The target is a two-component system response regulator from Phenylobacterium.

Target sequence: MVPLSRELVVLVIDDNVGMRSIMTAVLRALGFSEIRLADDAIEAQKIIPHVKPDLIITDLKMPILDGVTFVRNLRADESNPFSEVPIIVATGHTEEKHVKACIAAGVDQFLAKPITGRALAERITRALSPDRQFVRVGDYNGPHRPMGRNYPSADVE

Starting nanobody, numbered sequentially along the chain: QVQLVESGGGLVQAGGSLRLSCAASGFKHDDTLMAWYRQAPGKEREWVAAISSDGIFKRYADSVKGRFTISRDNAKNTVYLQMNSLKPEDTAVYYCNVLEFGDTSEVYEYWGQGTQVTVSA

Here is the predicted structure of the unmutated complex.
């Protein structure tokens, strides 16, 4: 049975007002009409059960609770019905150590700032792929991938 | 300086086809996300389809999937919307929308003036 069409809910977490506005405009132009915003990870944790996101796009460096810790906490909470939601980290901090930490925390896609329409669309497409498989193996909770660098920071193609 | 000009609208019977064009000029940057929106009388403007600068990413509203096809010709700076199997509920003014991505996290938004599509029963 084909379910009724449902608008996907995207939660954007970024403490920068300008970046939230830019992300909203790009997501709307890509056809997402249900966009919810949080200005830090603490607020995001509180609203996730009410917002019921289908996709999370989060900044990496945020005050109080950073993006890596936020993702790891969400992934580790097996009782949370949103613990397996696809997650994109969008950040200007693209050093290898940050990418590795995101991968280990269970982030689906890594997006370098400044964002582009092509890059965001590509990352969303990968994160929402029907081929996506979520796994819990050892200490890892996240999307299945055989290698740790399935999405290099500067690859465009 | 940036200009978007839609064309190709008109009156057509249900089941017919139309092809909309959006000719664009004046952009400073190559990375543009192009979209079609429509607004029927008394309704809010709704998103119809989008296409990325390289033409690889395409997305459609559920109401038009399988009937509409978005494409672009970057040599002509033109985006197309091929509309097949038209229904009376497709009657609307169709608007071209472009987001232009600058080098420093700047995004500029442009709108065309729109072109009327009327589908008679």
């Amino acid at each position: 049975m084909v379910p009724l069409s449902r608008e996907l809910v995207v939660l954007v977490i970024d403490d920068n007002v300008g970046m939230r506005s830019i992300m909203t405009a790009v997501l709307r132009a890509l056809g997402f009409s249900e966009i919810r915003l949080a200005d830090d990870a603490i607020e995001a944790q509180k609203i996730i059960p009410h917002v019921k996101p289908d996709l999370i796009i989060t900044d990496l460096k945020m005050p109080i609770l950073d993006g890596v810790t936020f993702v790891r906490n969400l992934r580790a909470d097996e009782s949370n019905p949103f613990s397996e939601v696809p997650i994109i980290v969008a950040t200007g901090h693209t050093e290898e150590k940050h990418v590795k930490a995101c991968i280990a925390a269970g982030v689906d896609q890594f997006l370098a700032k400044p964002i582009t329409g092509r890059a965001l669309a590509e990352r969303i497409t990968r994160a929402l792929s029907p081929d996506r498989q979520f796994v819990r193996v050892g200490d890892y909770n996240g999307p299945h991938r055989p290698m740790g660098r399935n999405y290099p920071s500067a690859d465009v193609e | 300086q940036v200009q978007l000009v839609e064309s190709g609208g008109g009156l057509v019977q249900a089941g017919g086809s139309l092809r909309l064009s959006c000719a664009a000029s004046g952009f400073k940057h190559d990375d543009t996300l192009m979209a079609w929106y429509r607004q029927a009388p008394g309704k809010e403007r709704e998103w119809v389809a989008a296409i990325s600068s390289d033409g690889i990413f395409k997305r459609y509203a559920d109401s038009v999937k399988g009937r509409f096809t978005i494409s672009r010709d970057n040599a002509k700076n033109t985006v197309y919307l091929q509309m097949n199997s038209l229904k009376p509920e497709d009657t609307a003014v169709y608007y071209c929308n472009v987001l232009e991505f600058g080098d420093t996290s700047e995004v500029y938004e442009y709108w065309g003036q729109g072109t009327q599509v009327t589908v008679s029963a």

All structures and binding outcomes below were predicted by computation, and none was measured.

## Variant 1

Four binder mutations, D to Y at position 31, L to N at 33, S to P at 53 and F to N at 101, were together predicted to diminish binding sharply. No reliable complex emerged. In the starting design, L33 had rested against target A29 and L30, and F101 against target V26, T116 and G117, while D31 and S53 only grazed the target. Polar asparagines probably suited these largely nonpolar patches poorly, although no mutation was isolated.

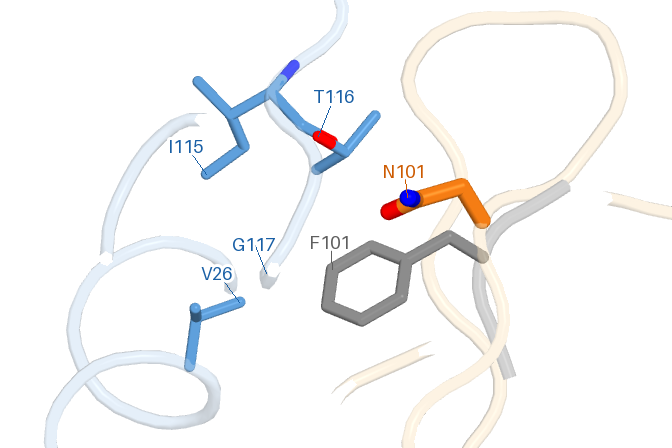
F to N at binder position 101 near target V26, I115, T116 and G117, with the old side chain gray, the new one orange and target residues blue. Each close-up shows one of several predicted models, with close polar atoms joined by dashes; the text follows the consensus of the predictions, so the two can differ.

## Variant 2

Changing L to P at position 33 and R to S at 59 was computed to be strongly unfavorable, leaving the binding geometry uncertain. Binder R59 had hydrogen-bonded to the backbone of target L30 and G31 and touched F32. Serine was probably too short to do so, and proline may have distorted the strand bearing position 33.

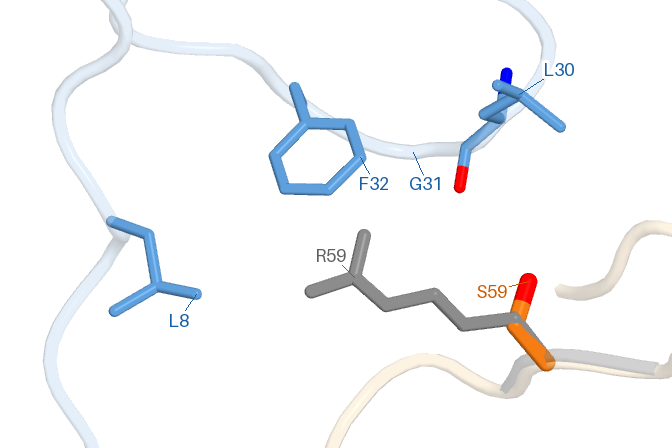
R to S at position 59, overlaid on the parent pose, with target L30, G31 and F32.

## Variant 3

F to Y at position 57 left predicted binding essentially unchanged, and the parent sequence was retained. The phenylalanine had contacted target L30 and A121, whereas tyrosine lay along target R118, A121, E122 and T125. This partly polar helix face appeared to accommodate either ring.

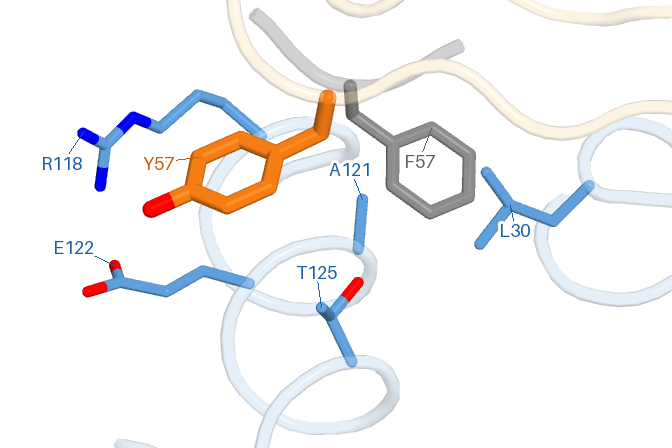
F to Y at position 57, with target L30, R118, A121, E122 and T125.

## Variant 4

The combination of D to E at position 31, L to I at 33, R to Y at 59 and D to S at 103 was predicted to diminish binding greatly. No dependable pose was obtained. Tyrosine may have been unable to reproduce the hydrogen bonds from binder R59 to the target backbone, but the other mutations, including one beside target P114, could also have contributed.

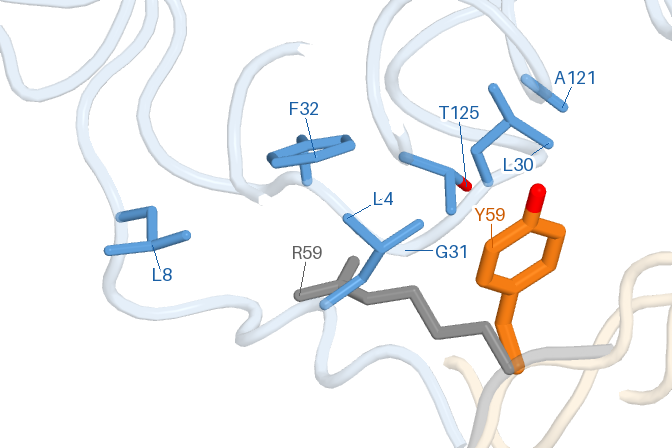
R to Y at position 59, with target residues including L30, G31 and F32.

## Variant 5

On its own, N to W at position 97 was computed to be highly unfavorable. Binder N97, at the base of CDR3, had only brushed target A29, yet the variant could not be placed with confidence. The bulky indole probably had no room there.

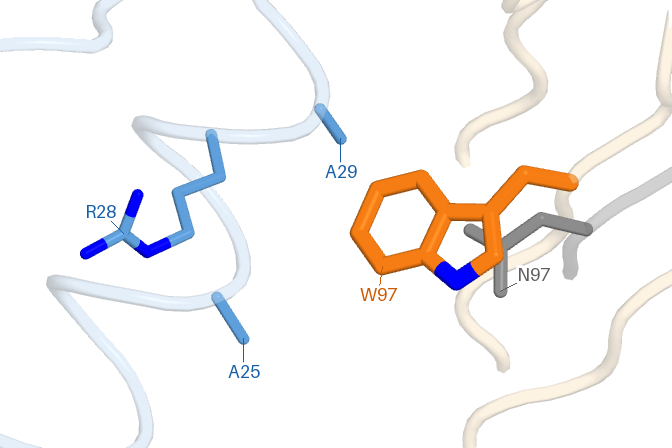
N to W at position 97, with target A25, R28 and A29.

## Variant 6

Pairing F to R at position 57 with L to P at 99 was predicted to diminish binding severely, and no credible complex formed. Binder L99 had covered target V26 and A29, and F57 had met target L30 and A121. Two hydrophobic contacts were thus at risk, and proline may also have reshaped CDR3.

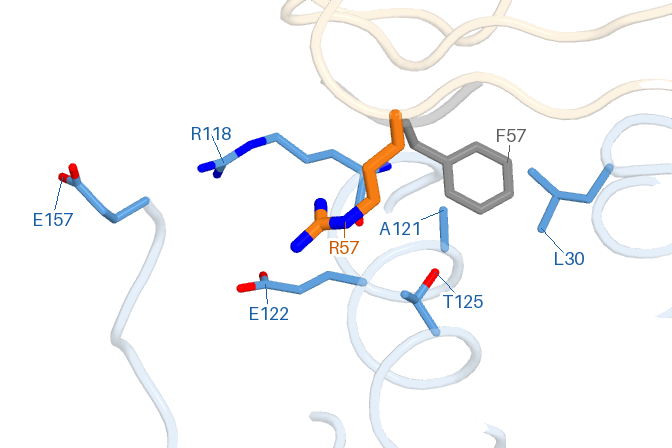
F to R at position 57, overlaid on the parent pose, with target residues including L30, R118 and A121.

## Variant 7

G to D at position 55 was computed to be unfavorable. Neither residue touched the target consistently, so contacts did not explain the result. The CDR2 turn may have depended on glycine's backbone freedom.

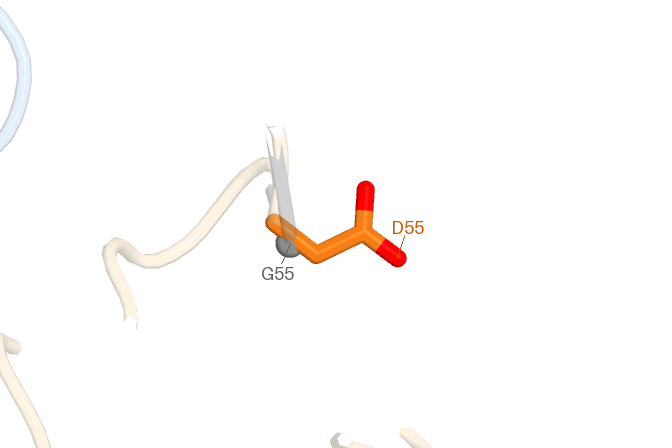
G to D at position 55, with no target residue near enough to be drawn.

## Variant 8

S to P at position 52 was predicted to boost binding, and this variant became the parent sequence. Serine had scarcely reached target R118, whereas the proline ring sat against it. Binder F57 moved off target L30 and gained E122 and T125, while binder R59 added side-chain contact with target L30. Proline may have stiffened CDR2 in a shape that fitted the target helix.

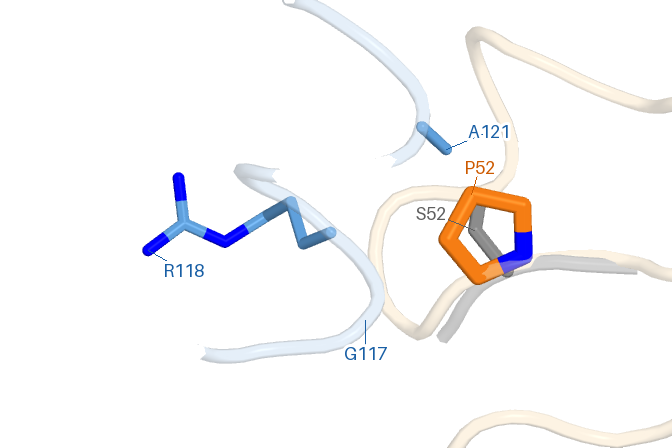
S to P at position 52, with target G117, R118 and A121.

## Variant 9

Together, R to K at position 59 and N to G at 97 were computed to be favorable, and both were carried forward. Lysine kept arginine's contacts with target L30 and F32 but lost the hydrogen bond to the L30 backbone. Glycine gave up a marginal contact with target A29, and binder Y37 lost its hydrogen bond to the target R28 backbone. These losses did not explain the gain, although smaller side chains may have eased crowding.

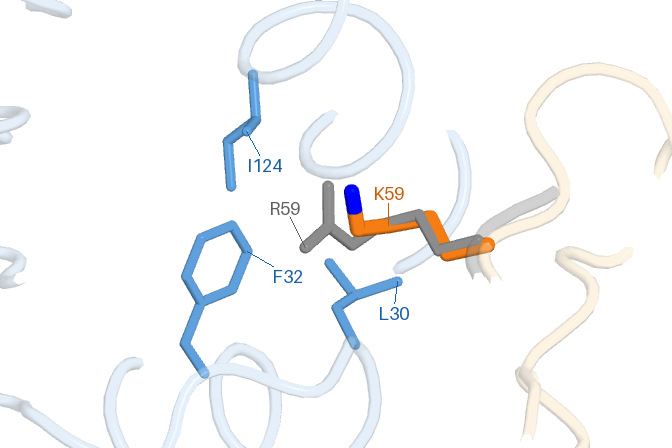
R to K at position 59, with target L30, F32 and I124.

## Variant 10

Mutating L to N at position 33, F to N at 57, K to V at 59 and F to V at 101 was predicted to diminish binding drastically. The pose could not be established. In the parent sequence, these four residues had covered much of the site, including target V26, A29, L30, F32, G117 and A121. Smaller or more polar replacements probably left too little hydrophobic contact.

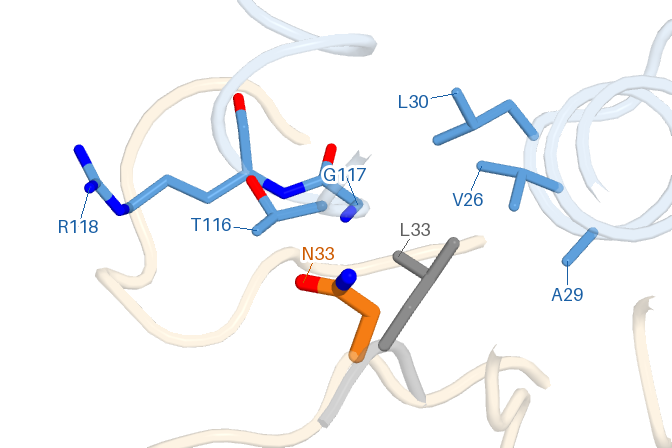
L to N at position 33, overlaid on the parent pose, with target residues including A29, L30 and G117.

## Variant 11

L to W at position 33, P to D at 52, K to V at 59 and F to Q at 101 were jointly computed to be very unfavorable. Again, no trustworthy complex resulted. Tryptophan may have overfilled the space beside target A29, L30 and G117, while glutamine removed the ring that had met target V26. Aspartate could in principle have paired with target R118, but any benefit was not apparent.

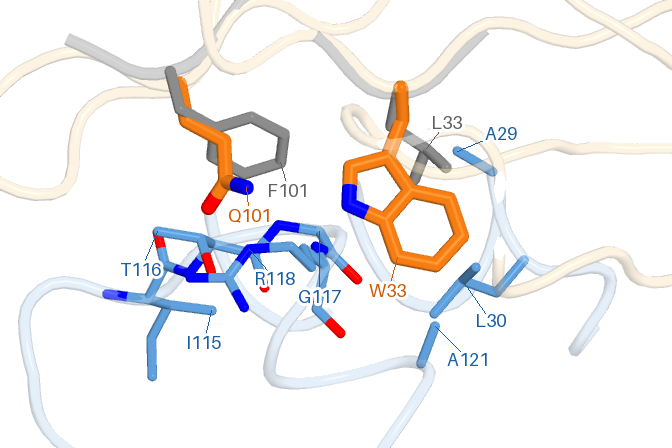
L to W at position 33 and F to Q at 101, overlaid on the parent pose, with target residues including A29, L30 and I115 to R118.

## Variant 12

Introducing F to K at position 57 and V to Y at 107 was predicted to diminish binding substantially. Lysine retained only target T125, losing A121 and E122. Tyrosine kept valine's contact with target I22, reached A25 and hydrogen-bonded to S21. Among other shifts, binder D31 gained a hydrogen bond to the target G117 backbone, while binder L33 lost target G117 and binder P52 lost target R118. The new contacts apparently failed to offset the loss of the ring and the loosening around it.

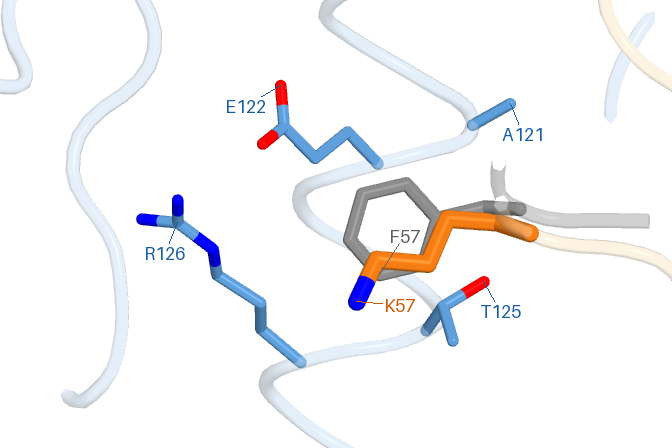
F to K at position 57, with target A121, E122, T125 and R126.

## Variant 13

H to S at position 29 with S to T at 53 was computed to be markedly unfavorable. Binder position 29 made no persistent target contact before or after, and position 53 lost only a faint contact with target R118. The contacts did not account for so large an effect, which may have reflected altered loop conformations.

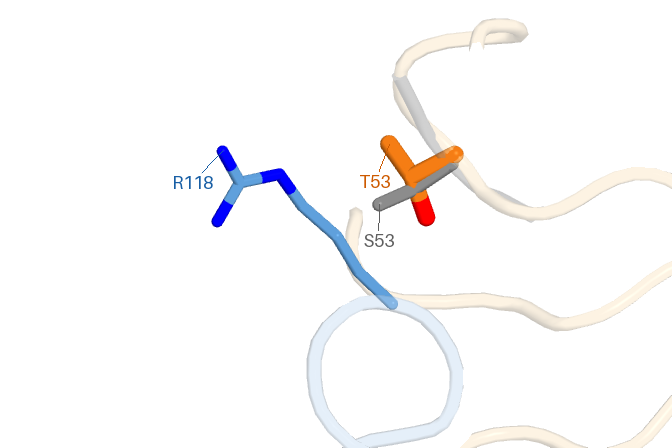
S to T at position 53, with target R118.

## Variant 14

A set comprising D to T at position 31, A to W at 50, D to K at 54 and F to T at 101 was predicted to diminish binding heavily. Its placement on the target was unresolved. Binder D31 had touched target T116, and D54 had lain against target R118, which would be expected to repel lysine. Tryptophan may have crowded target A29 and L30, and threonine at 101 offered far less surface than phenylalanine.

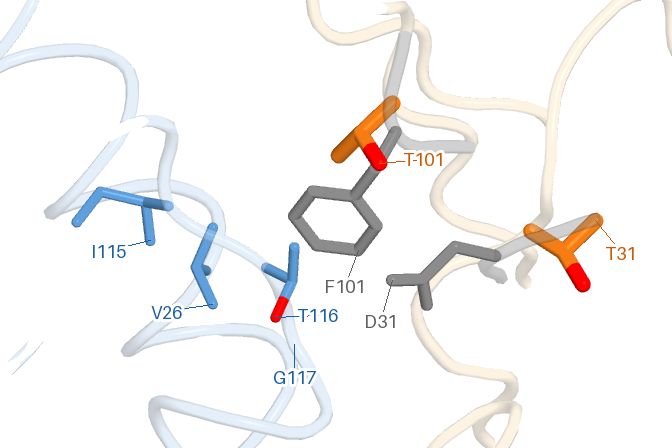
F to T at position 101 and D to T at 31, overlaid on the parent pose, with target V26, I115, T116 and G117.

## Variant 15

L to I at position 33, P to S at 52, S to T at 53 and T to E at 104 were together predicted to boost binding, and all were kept. Isoleucine retained only target L30, restored S52 skimmed target A121, and E104 lightly touched target P114. Target R118 lost contact with binder positions 52 and 54 but now met binder T53 and formed a salt bridge and a backbone hydrogen bond with binder D30. Binder D31 also gained a hydrogen bond to the target G117 backbone. This polar network plausibly underlay the gain. I33 and T53 had each appeared in an unfavorable combination, so their value may have depended on context.

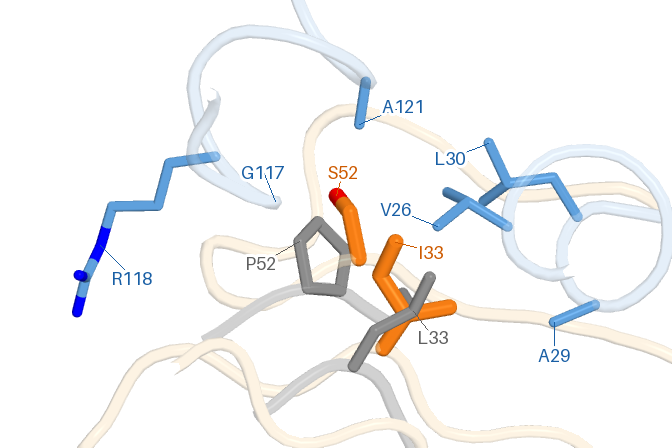
L to I at position 33 and P to S at 52, with target V26, A29, L30, G117, R118 and A121.

## Final design

Variant 15 was the best overall, with a confidently modelled interface and far better predicted binding than the start. It carried the new residues I33, T53, K59, G97 and E104.

Final sequence: QVQLVESGGGLVQAGGSLRLSCAASGFKHDDTIMAWYRQAPGKEREWVAAISTDGIFKKYADSVKGRFTISRDNAKNTVYLQMNSLKPEDTAVYYCGVLEFGDESEVYEYWGQGTQVTVSA

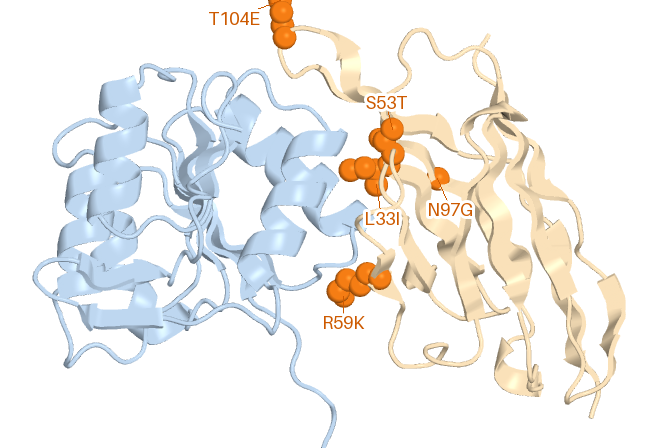
The final complex, with the target pale blue, the binder pale orange and side chains differing from the start shown as orange spheres.

The predictions favored hydrophobic coverage of the target helix spanning I22 to L30. Binder I33, W47, A50 and F57 surrounded target L30, binder L99 and F101 covered target V26, and binder V107 met target I22. Medium aliphatic residues suited positions 33 and 99, and aromatic rings suited 57 and 101.

Around this patch, the models favored polar partners: acidic binder D30 and D31 at target G117 and R118, and hydrogen bonds from binder W47, K59 and S105 to the target backbone at A29, G31 and I115, respectively. A long basic side chain suited position 59, a small residue 97, and glycine 55.

The clearest mutations to avoid were tryptophan at 97 and aspartate at 55, each computed to be unfavorable alone. Removing the rings at 57 or 101, shortening 59, or placing proline at 33 or 99 was also disfavored, though only in combinations that left individual effects uncertain.